The target is a growth inhibitor from the Bacteroidota/Chlorobiota group, possibly a single domain of it: MTNYKFGDVVLVAFPFTNLTKAKKRPALVLLDSKDDDIITCRITSQICNSKYDITISNWTHCGLLSPSWIRLHKIATIQKNKIDKTLGNLTVTDLIFVKQTINKLIIE

The starting antibody Fv, with its heavy (HC) and light (LC) chains each numbered sequentially: VH: EVQLQQSGPELVKPGASVKMSCKASGYTSTRYLMHWVKQKPGQGLEWIGYIVPEFGFTKYNEKFKGKATLTSDKSSSTAYMELSSLTSEDSAVYYCARQWDDVYWGQGTLVTVSA VL: DIVMTQSPATLSVTPGDRVSLSCRASQSISNRLHWYRQKSHESPRLLIKYASQSVSGIPSRFSGSGSGSDFTLSINSVEPEDVGVYYCQNEYSYPRTFGSGTKLEIK

Predicted structure:
């Protein structure tokens, strides 16, 4: 059983309801619950400007192919068997902003 | 281009405090860390801490807790460091360094503690 | 705290030489290592980020390699302007820690 950590960027296989083809999308690991599941939030290459979105400062370092945003409000529990591979990790700078933004959004 | 302008040199007496500034320009976002780094003459680099101007959040090297206090004024894009209870061990050049992805350094502020 | 050990302490070279500077971390830091050069009477300048990523405005003669605990900064043809002290820096965790530096001199 692979263990993940806060800040890992993983590729997750999602089935489409309207199409027969599975699509793989990047996600940020927020928590490994150690029970076959992880808590994630969505990563997208579509420009996002909400107060819940974080620009990834060094997307190449994370193993991403293009400029990308973390959508902190798009949280999902994902089974570990849906994870294709680990792409990389967020920079420490980006992790600080993720932590502070989550704290601000939850408290406020 | 990001530019950091630090306040001028300080000559101070033991036991006093000093507050120095670091003004950022050429960048409009508050999404960055402002680090502070100490360098004694002819010696290496020692990380003091950082402040995140967007949130006011600070993190300190344990060695500098009680010695250094980091603050910022988001509206003026200026970060500050105050050093208290100065001794000769505090004589050094102090750099601010701005990080989002790349790291940009100010020119340094020389602090000389002399009786 | 993660200890960064640099070698050699001083490196004397002739312009045009290929040089390699070593940095070792006291534990694995993945690729989370930055390299800086500090010229006399100047502030440090970022040369290489995340062990091997190029930095805008830095000459291509500078390159970095390594991961885990062993890292190398290479200068494939040293120029007189490269004189200074080179520092590696732990970018893996806090406190941030720097190596003691390698002084690069021209013979």
């Amino acid at each position: 059983m692979t263990n993940y950590k806060f800040g890992d960027v993983v590729l997750v296989a999602f089935p489409f309801t309207n199409l027969t083809k599975a699509k793989k999308r990047p996600a940020l690991v927020l928590l490994d619950s150690k029970d076959d599941d992880i808590i994630t939030c969505r990563i997208t290459s579509q420009i996002c400007n909400s107060k819940y979105d974080i620009t990834i400062s060094n997307w190449t370092h994370c193993g991403l192919l293009s400029p990308s945003w973390i959508r902190l409000h798009k949280i999902a529990t994902i089974q570990k068997n849906k994870i294709d591979k680990t792409l990389g990790n967020l920079t420490v700078t980006d992790l600080i902003f993720v932590k502070q933004t989550i704290n601000k959004l939850i408290i406020e | 281009e990001v530019q950091l302008q630090q306040s001028g040199p300080e000559l101070v007496k033991p036991g006093a405090s000093v507050k120095m500034s670091c003004k950022a320009s050429g960048y409009t976002s508050t999404r960055y860390l402002m680090h502070w780094v100490k360098q004694k003459p002819g010696q290496g680099l020692e990380w003091i801490g950082y402040i995140v101007p967007e949130f006011g959040f600070t993190k300190y090297n344990e060695k500098f807790k009680g010695k250094a206090t980091l603050t910022s004024d988001k509206s003026s894009s200026t970060a500050y460091m105050e050093l208290s209870s100065l001794t000769s061990e505090d004589s050094a050049v102090y750099y601010c360094a701005r990080q989002w992805d790349d790291v940009y350094w100010g020119q340094g502020t020389l602090v000389t503690v002399s009786a | 705290d993660i200890v960064m050990t640099q070698s050699p302490a001083t490196l004397s070279v002739t312009p045009g030489d290929r040089v390699s500077l070593s940095c070792r971390a006291s534990q694995s830091i993945s690729n989370r290592l930055h390299w800086y050069r500090q010229k006399s009477h100047e502030s440090p300048r970022l040369l290489i980020k995340y062990a091997s990523q190029s930095v805008s405005g830095i000459p291509s003669r500078f390159s970095g390699s390594g991961s885990g605990s062993d890292f190398t900064l290479s200068i494939n043809s040293v120029e007189p302007e490269d004189v200074g002290v080179y520092y590696c820096q732990n970018e893996y965790s806090y406190p941030r820690t720097f190596g003691s530096g390698t002084k690069l001199e021209i013979k």

The structures and binding effects here are model predictions, and experiments might show something different.

What does HC Y32→D do to the starting design?

The predicted effect is negative. This CDR-H1 tyrosine only grazes the target's F97, yet with aspartate the antibody cannot be placed reliably. A small, charged side chain may be a poor neighbour for that hydrophobic ring.

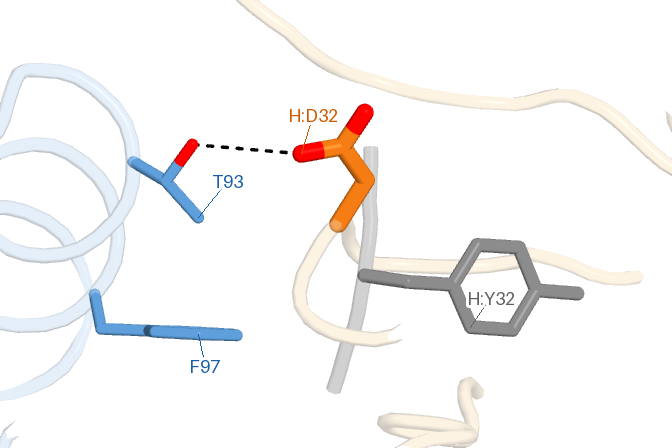
HC Y32→D near target T93 and F97, with the old side chain in gray, the new one in orange and target residues in blue. Only one of the repeated predictions is pictured each time, with dashes for its possible hydrogen bonds; the text counts only contacts that most of the models share.

How does HC V52→F/F57→S fare?

Its predicted effect is negative, and the binding arrangement becomes uncertain. Before these CDR-H2 swaps, HC V52 rests against target F97 and HC F57 against target Q100. Crowding at the first position or lost packing at the second could be responsible.

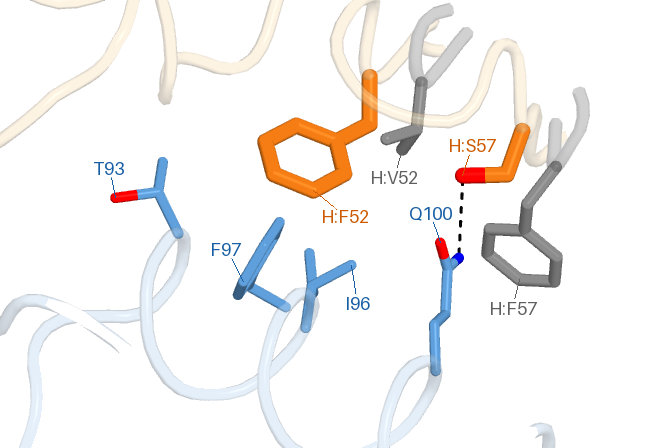
HC V52→F/F57→S with target T93, I96, F97 and Q100.

What about LC Y94→F?

The predicted effect is strongly positive, and this variant becomes the working design. In CDR-L3, tyrosine packs against target V92, while phenylalanine reaches both V92 and I96. Removing the hydroxyl probably lets the ring settle against these nonpolar helix residues without burying a polar group.

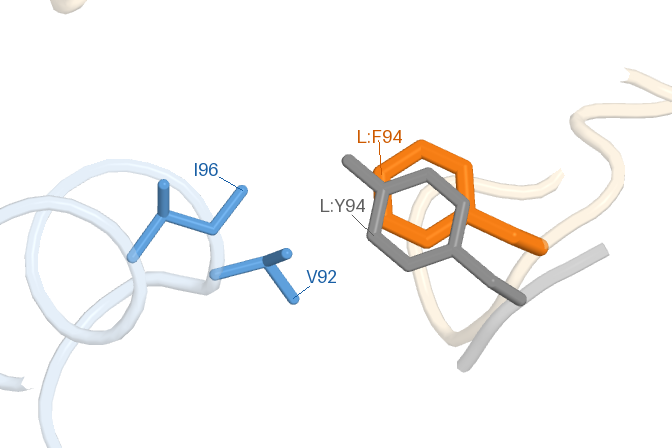
LC Y94→F beside target V92 and I96.

What happens with LC Y50→R?

The predicted effect is strongly negative. The CDR-L2 tyrosine lies against target N58, H61 and T91, whereas the arginine variant has no dependable placement. A flexible, charged chain probably cannot replace the broad face that the ring offers all three.

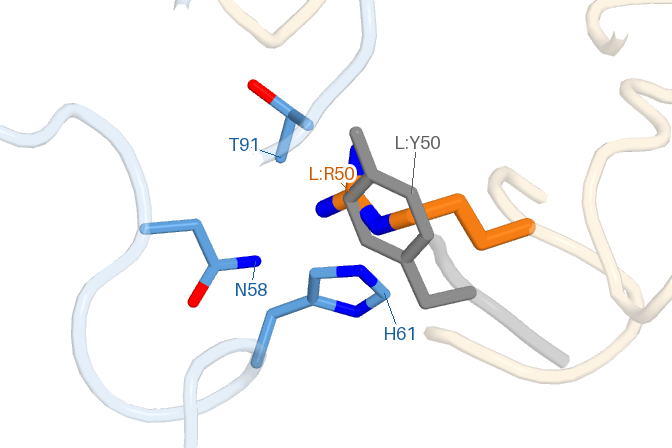
LC Y50→R among target N58, H61 and T91.

And HC Y32→E?

This swap has a large negative predicted effect. As with aspartate, the tyrosine's light touch on target F97 gives way to an uncertain complex. Both acids fare poorly, though the cause could be either the added charge or the missing ring.

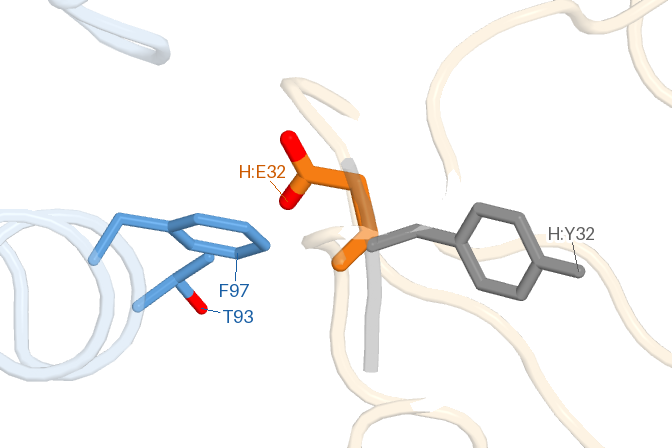
HC Y32→E near target T93 and F97, with the variant overlaid on the earlier design's pose.

What comes of HC V52→A/LC F94→W?

Together they have a strongly negative predicted effect, and the model cannot settle on a complex. Alanine offers less surface where HC V52 meets target F97, and tryptophan adds bulk where LC F94 fits against target V92 and I96. A gap or a clash is plausible, but the two swaps cannot be judged separately.

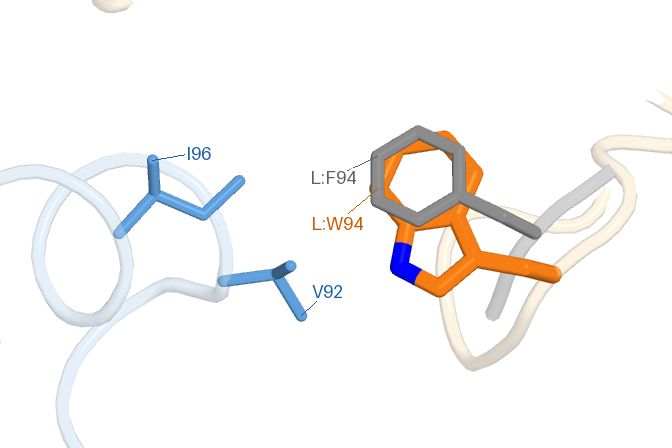
LC F94→W beside target V92 and I96.

What does LC R32→E bring?

The predicted effect is positive, so the swap joins LC F94 in the working design. The CDR-L1 arginine packs against target H61 and hydrogen-bonds to the backbone of target L90. Glutamate gives up that bond but keeps the packing and forms a hydrogen bond with H61 itself. A carboxylate likely suits the histidine better, especially if the ring carries some positive charge.

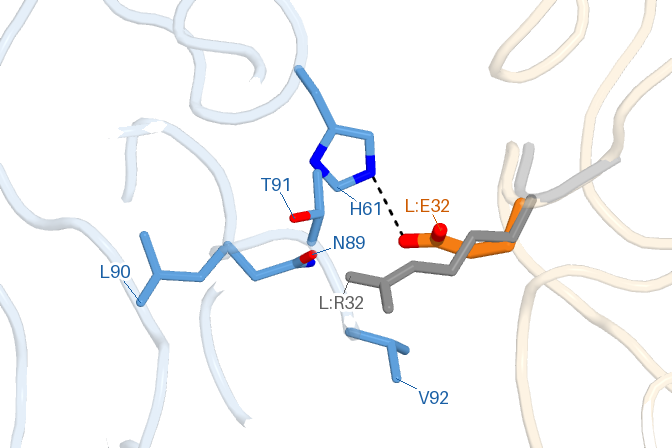
LC R32→E with target H61, N89, L90, T91 and V92.

How does HC Y32→I turn out?

The predicted effect is markedly negative, again without a trustworthy bound structure. Isoleucine is uncharged and hydrophobic, so charge alone cannot account for the results at this position. The tyrosine's faint contact with target F97 explains little, and its ring may instead support the antibody's own loops.

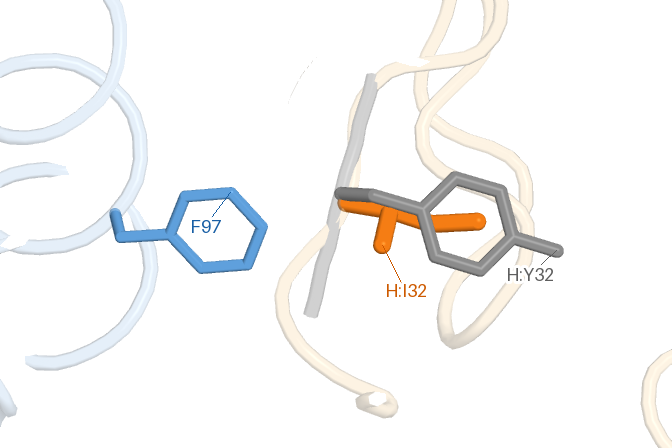
HC Y32→I near target F97, with the variant overlaid on the earlier design's pose.

What follows from HC R31→L?

A strongly negative effect is predicted. The CDR-H1 arginine packs against target F97, and with leucine the antibody's position is unresolved. Leucine is normally a reasonable partner for an aromatic ring, so this contact does not explain the result.

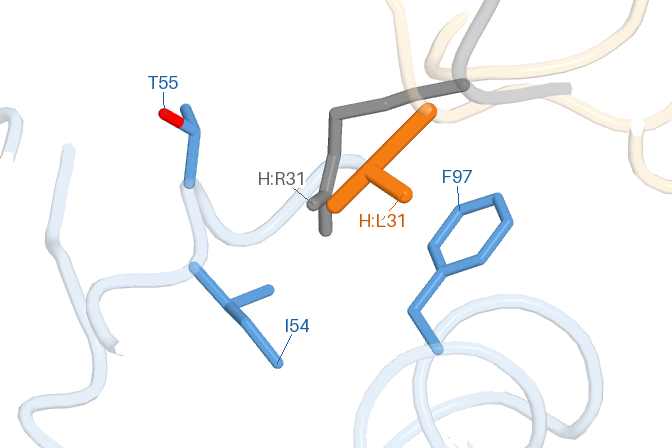
HC R31→L near target I54, T55 and F97.

What changes with LC Q53→G?

The predicted effect is negative by a wide margin. The CDR-L2 glutamine hydrogen-bonds to target N58 and packs against T60, while glycine makes no lasting contact. Losing the amide that pairs with the asparagine is the likely cost, perhaps along with a looser loop.

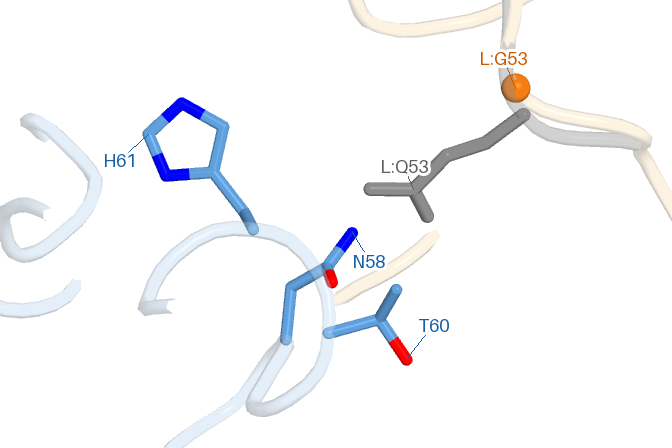
LC Q53→G with target N58, T60 and H61.

What if HC R31→L/LC S30→G are made together?

For this pair the predicted effect is strongly negative. LC S30, in CDR-L1, has no consistent target contact to lose, while HC R31 lies against target F97. The complex is as unresolved as with the leucine alone, so the glycine offers no evident help.

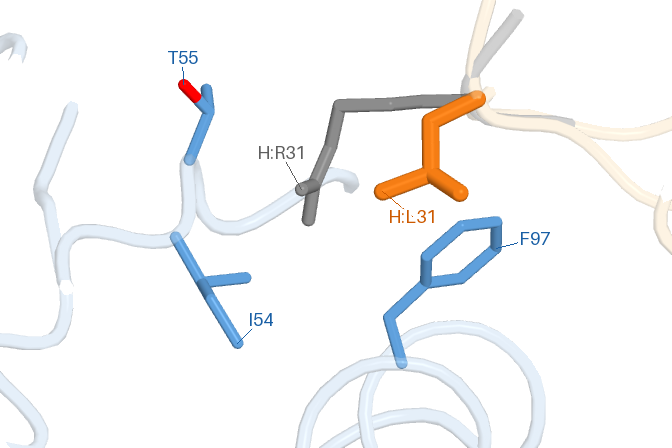
HC R31→L near target I54, T55 and F97, with the variant overlaid on the earlier design's pose.

Where does HC W100→P lead?

It leads to a negative predicted effect. The CDR-H3 tryptophan spans target T55, S57, T93 and F97, but proline reaches only F97, and HC F55 also loses touch with that residue. The large indole seems suited to bridging the target's strand, loop and helix, a distance proline cannot cover.

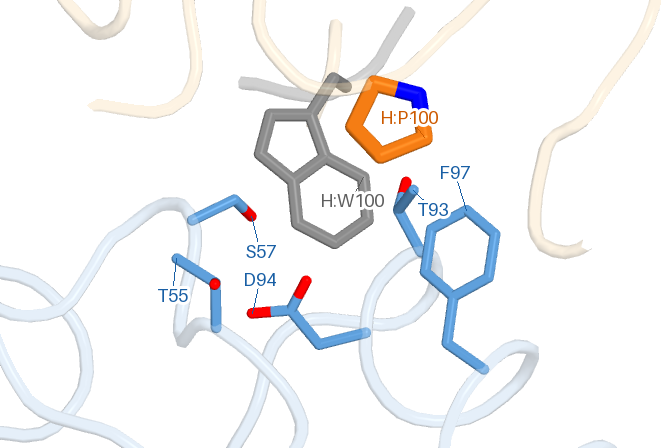
HC W100→P with target T55, S57, T93, D94 and F97.

How about HC Y50→Q?

Here the predicted effect is sharply negative. The CDR-H2 tyrosine packs against target I96, which glutamine only brushes, and LC F94 loses its I96 contact too. HC R31 gains a hydrogen bond to the backbone of target D53, and HC L33 now meets target T93, but these apparently cannot make up for the lost aromatic cover on I96.

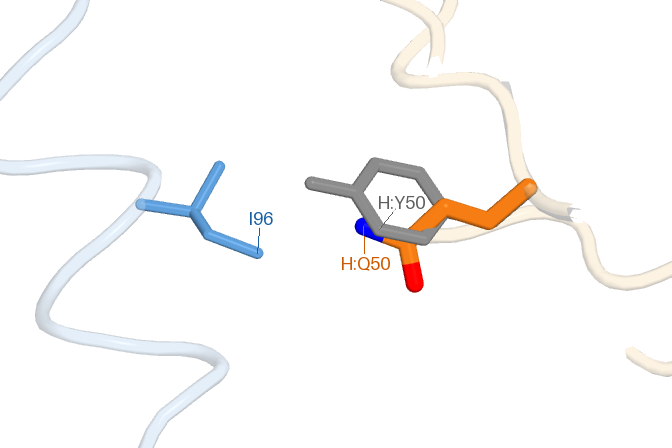
HC Y50→Q beside target I96.

What is the result of HC R31→L/LC Y92→K?

The predicted effect is positive, and both swaps enter the working design. HC L31 packs against target F97 as arginine did, and in CDR-L3 lysine skims target V92 just as tyrosine did. Elsewhere, HC L33 gains target T93 and HC F55 loses target F97.

The leucine fares badly alone in the same background, so the lysine appears to matter, either by itself or in combination. It is never tried alone, and the contacts do not show why the pair helps.

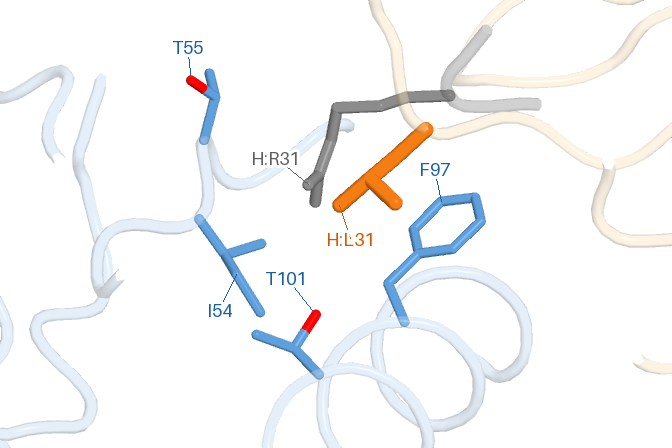
HC R31→L with target I54, T55, F97 and T101.

What do HC F55→Y/D101→T do?

Their combined predicted effect is strongly negative. In CDR-H2, phenylalanine packs against target Q100, T101 and K104, whereas tyrosine packs against Q100 and N103 and hydrogen-bonds to the backbone of Q100 and K104. In CDR-H3, aspartate touches target S57 and hydrogen-bonds to N58, while threonine only packs against target T55.

The surrounding contacts shift as well. LC S30, N31 and Y50 gain hydrogen bonds to target H61, N58 and S57, respectively. HC L33 loses target T93, and HC W100 loses both target T55 and its backbone hydrogen bond to S57. The new bonds seem not to repay the disturbed fit, though neither swap can be blamed alone.

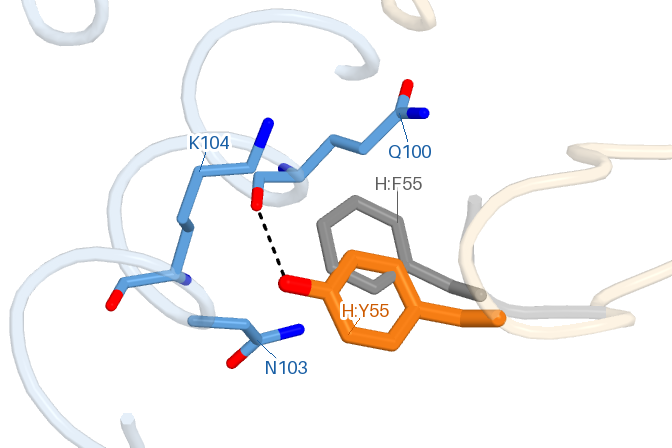
HC F55→Y near target Q100, N103 and K104, with the old binder overlaid on the new pose.

The best design overall carries HC R31→L and LC R32→E/Y92→K/Y94→F. Its interface is modelled with confidence, and the predicted effect relative to the start is strongly positive.

Its sequence is: VH: EVQLQQSGPELVKPGASVKMSCKASGYTSTLYLMHWVKQKPGQGLEWIGYIVPEFGFTKYNEKFKGKATLTSDKSSSTAYMELSSLTSEDSAVYYCARQWDDVYWGQGTLVTVSA VL: DIVMTQSPATLSVTPGDRVSLSCRASQSISNELHWYRQKSHESPRLLIKYASQSVSGIPSRFSGSGSGSDFTLSINSVEPEDVGVYYCQNEKSFPRTFGSGTKLEIK

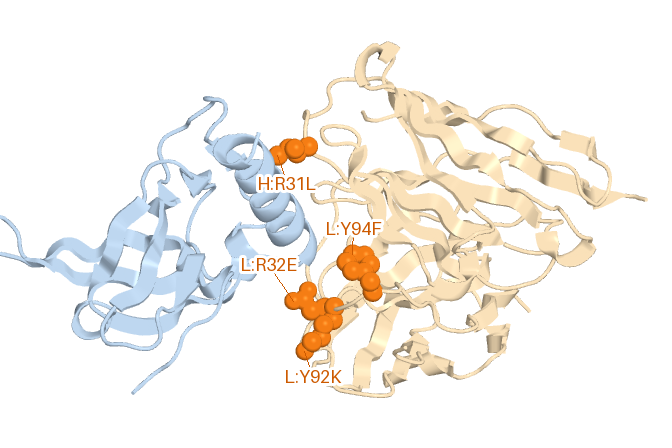
The whole final complex, with the target in pale blue, the binder in pale orange and side chains that differ from the start as orange spheres.

What does this target want from a binder?

The predictions favor nonpolar cover for the target helix bearing V92, T93, I96 and F97. LC F94 and HC Y50 supply aromatic rings around I96, while HC L31, L33 and V52 gather around F97, with L31 favored only alongside LC K92. HC F55 and F57 continue the packing at Q100, and the large ring of HC W100 links F97 to target T55 and S57.

Around target N58 and H61, the predictions favor well-placed polar partners: HC D101 and LC Q53 for the asparagine, an acidic LC E32 for the histidine, and the ring of LC Y50 against both.

They argue against giving up the rings at HC Y50, HC W100 and LC Y50, removing the LC Q53 side chain, or putting an acid or isoleucine in place of HC Y32, however slight its contact. Paired swaps also suggest caution about resizing HC V52 or enlarging LC F94, and about trading established packing for extra hydrogen bonds.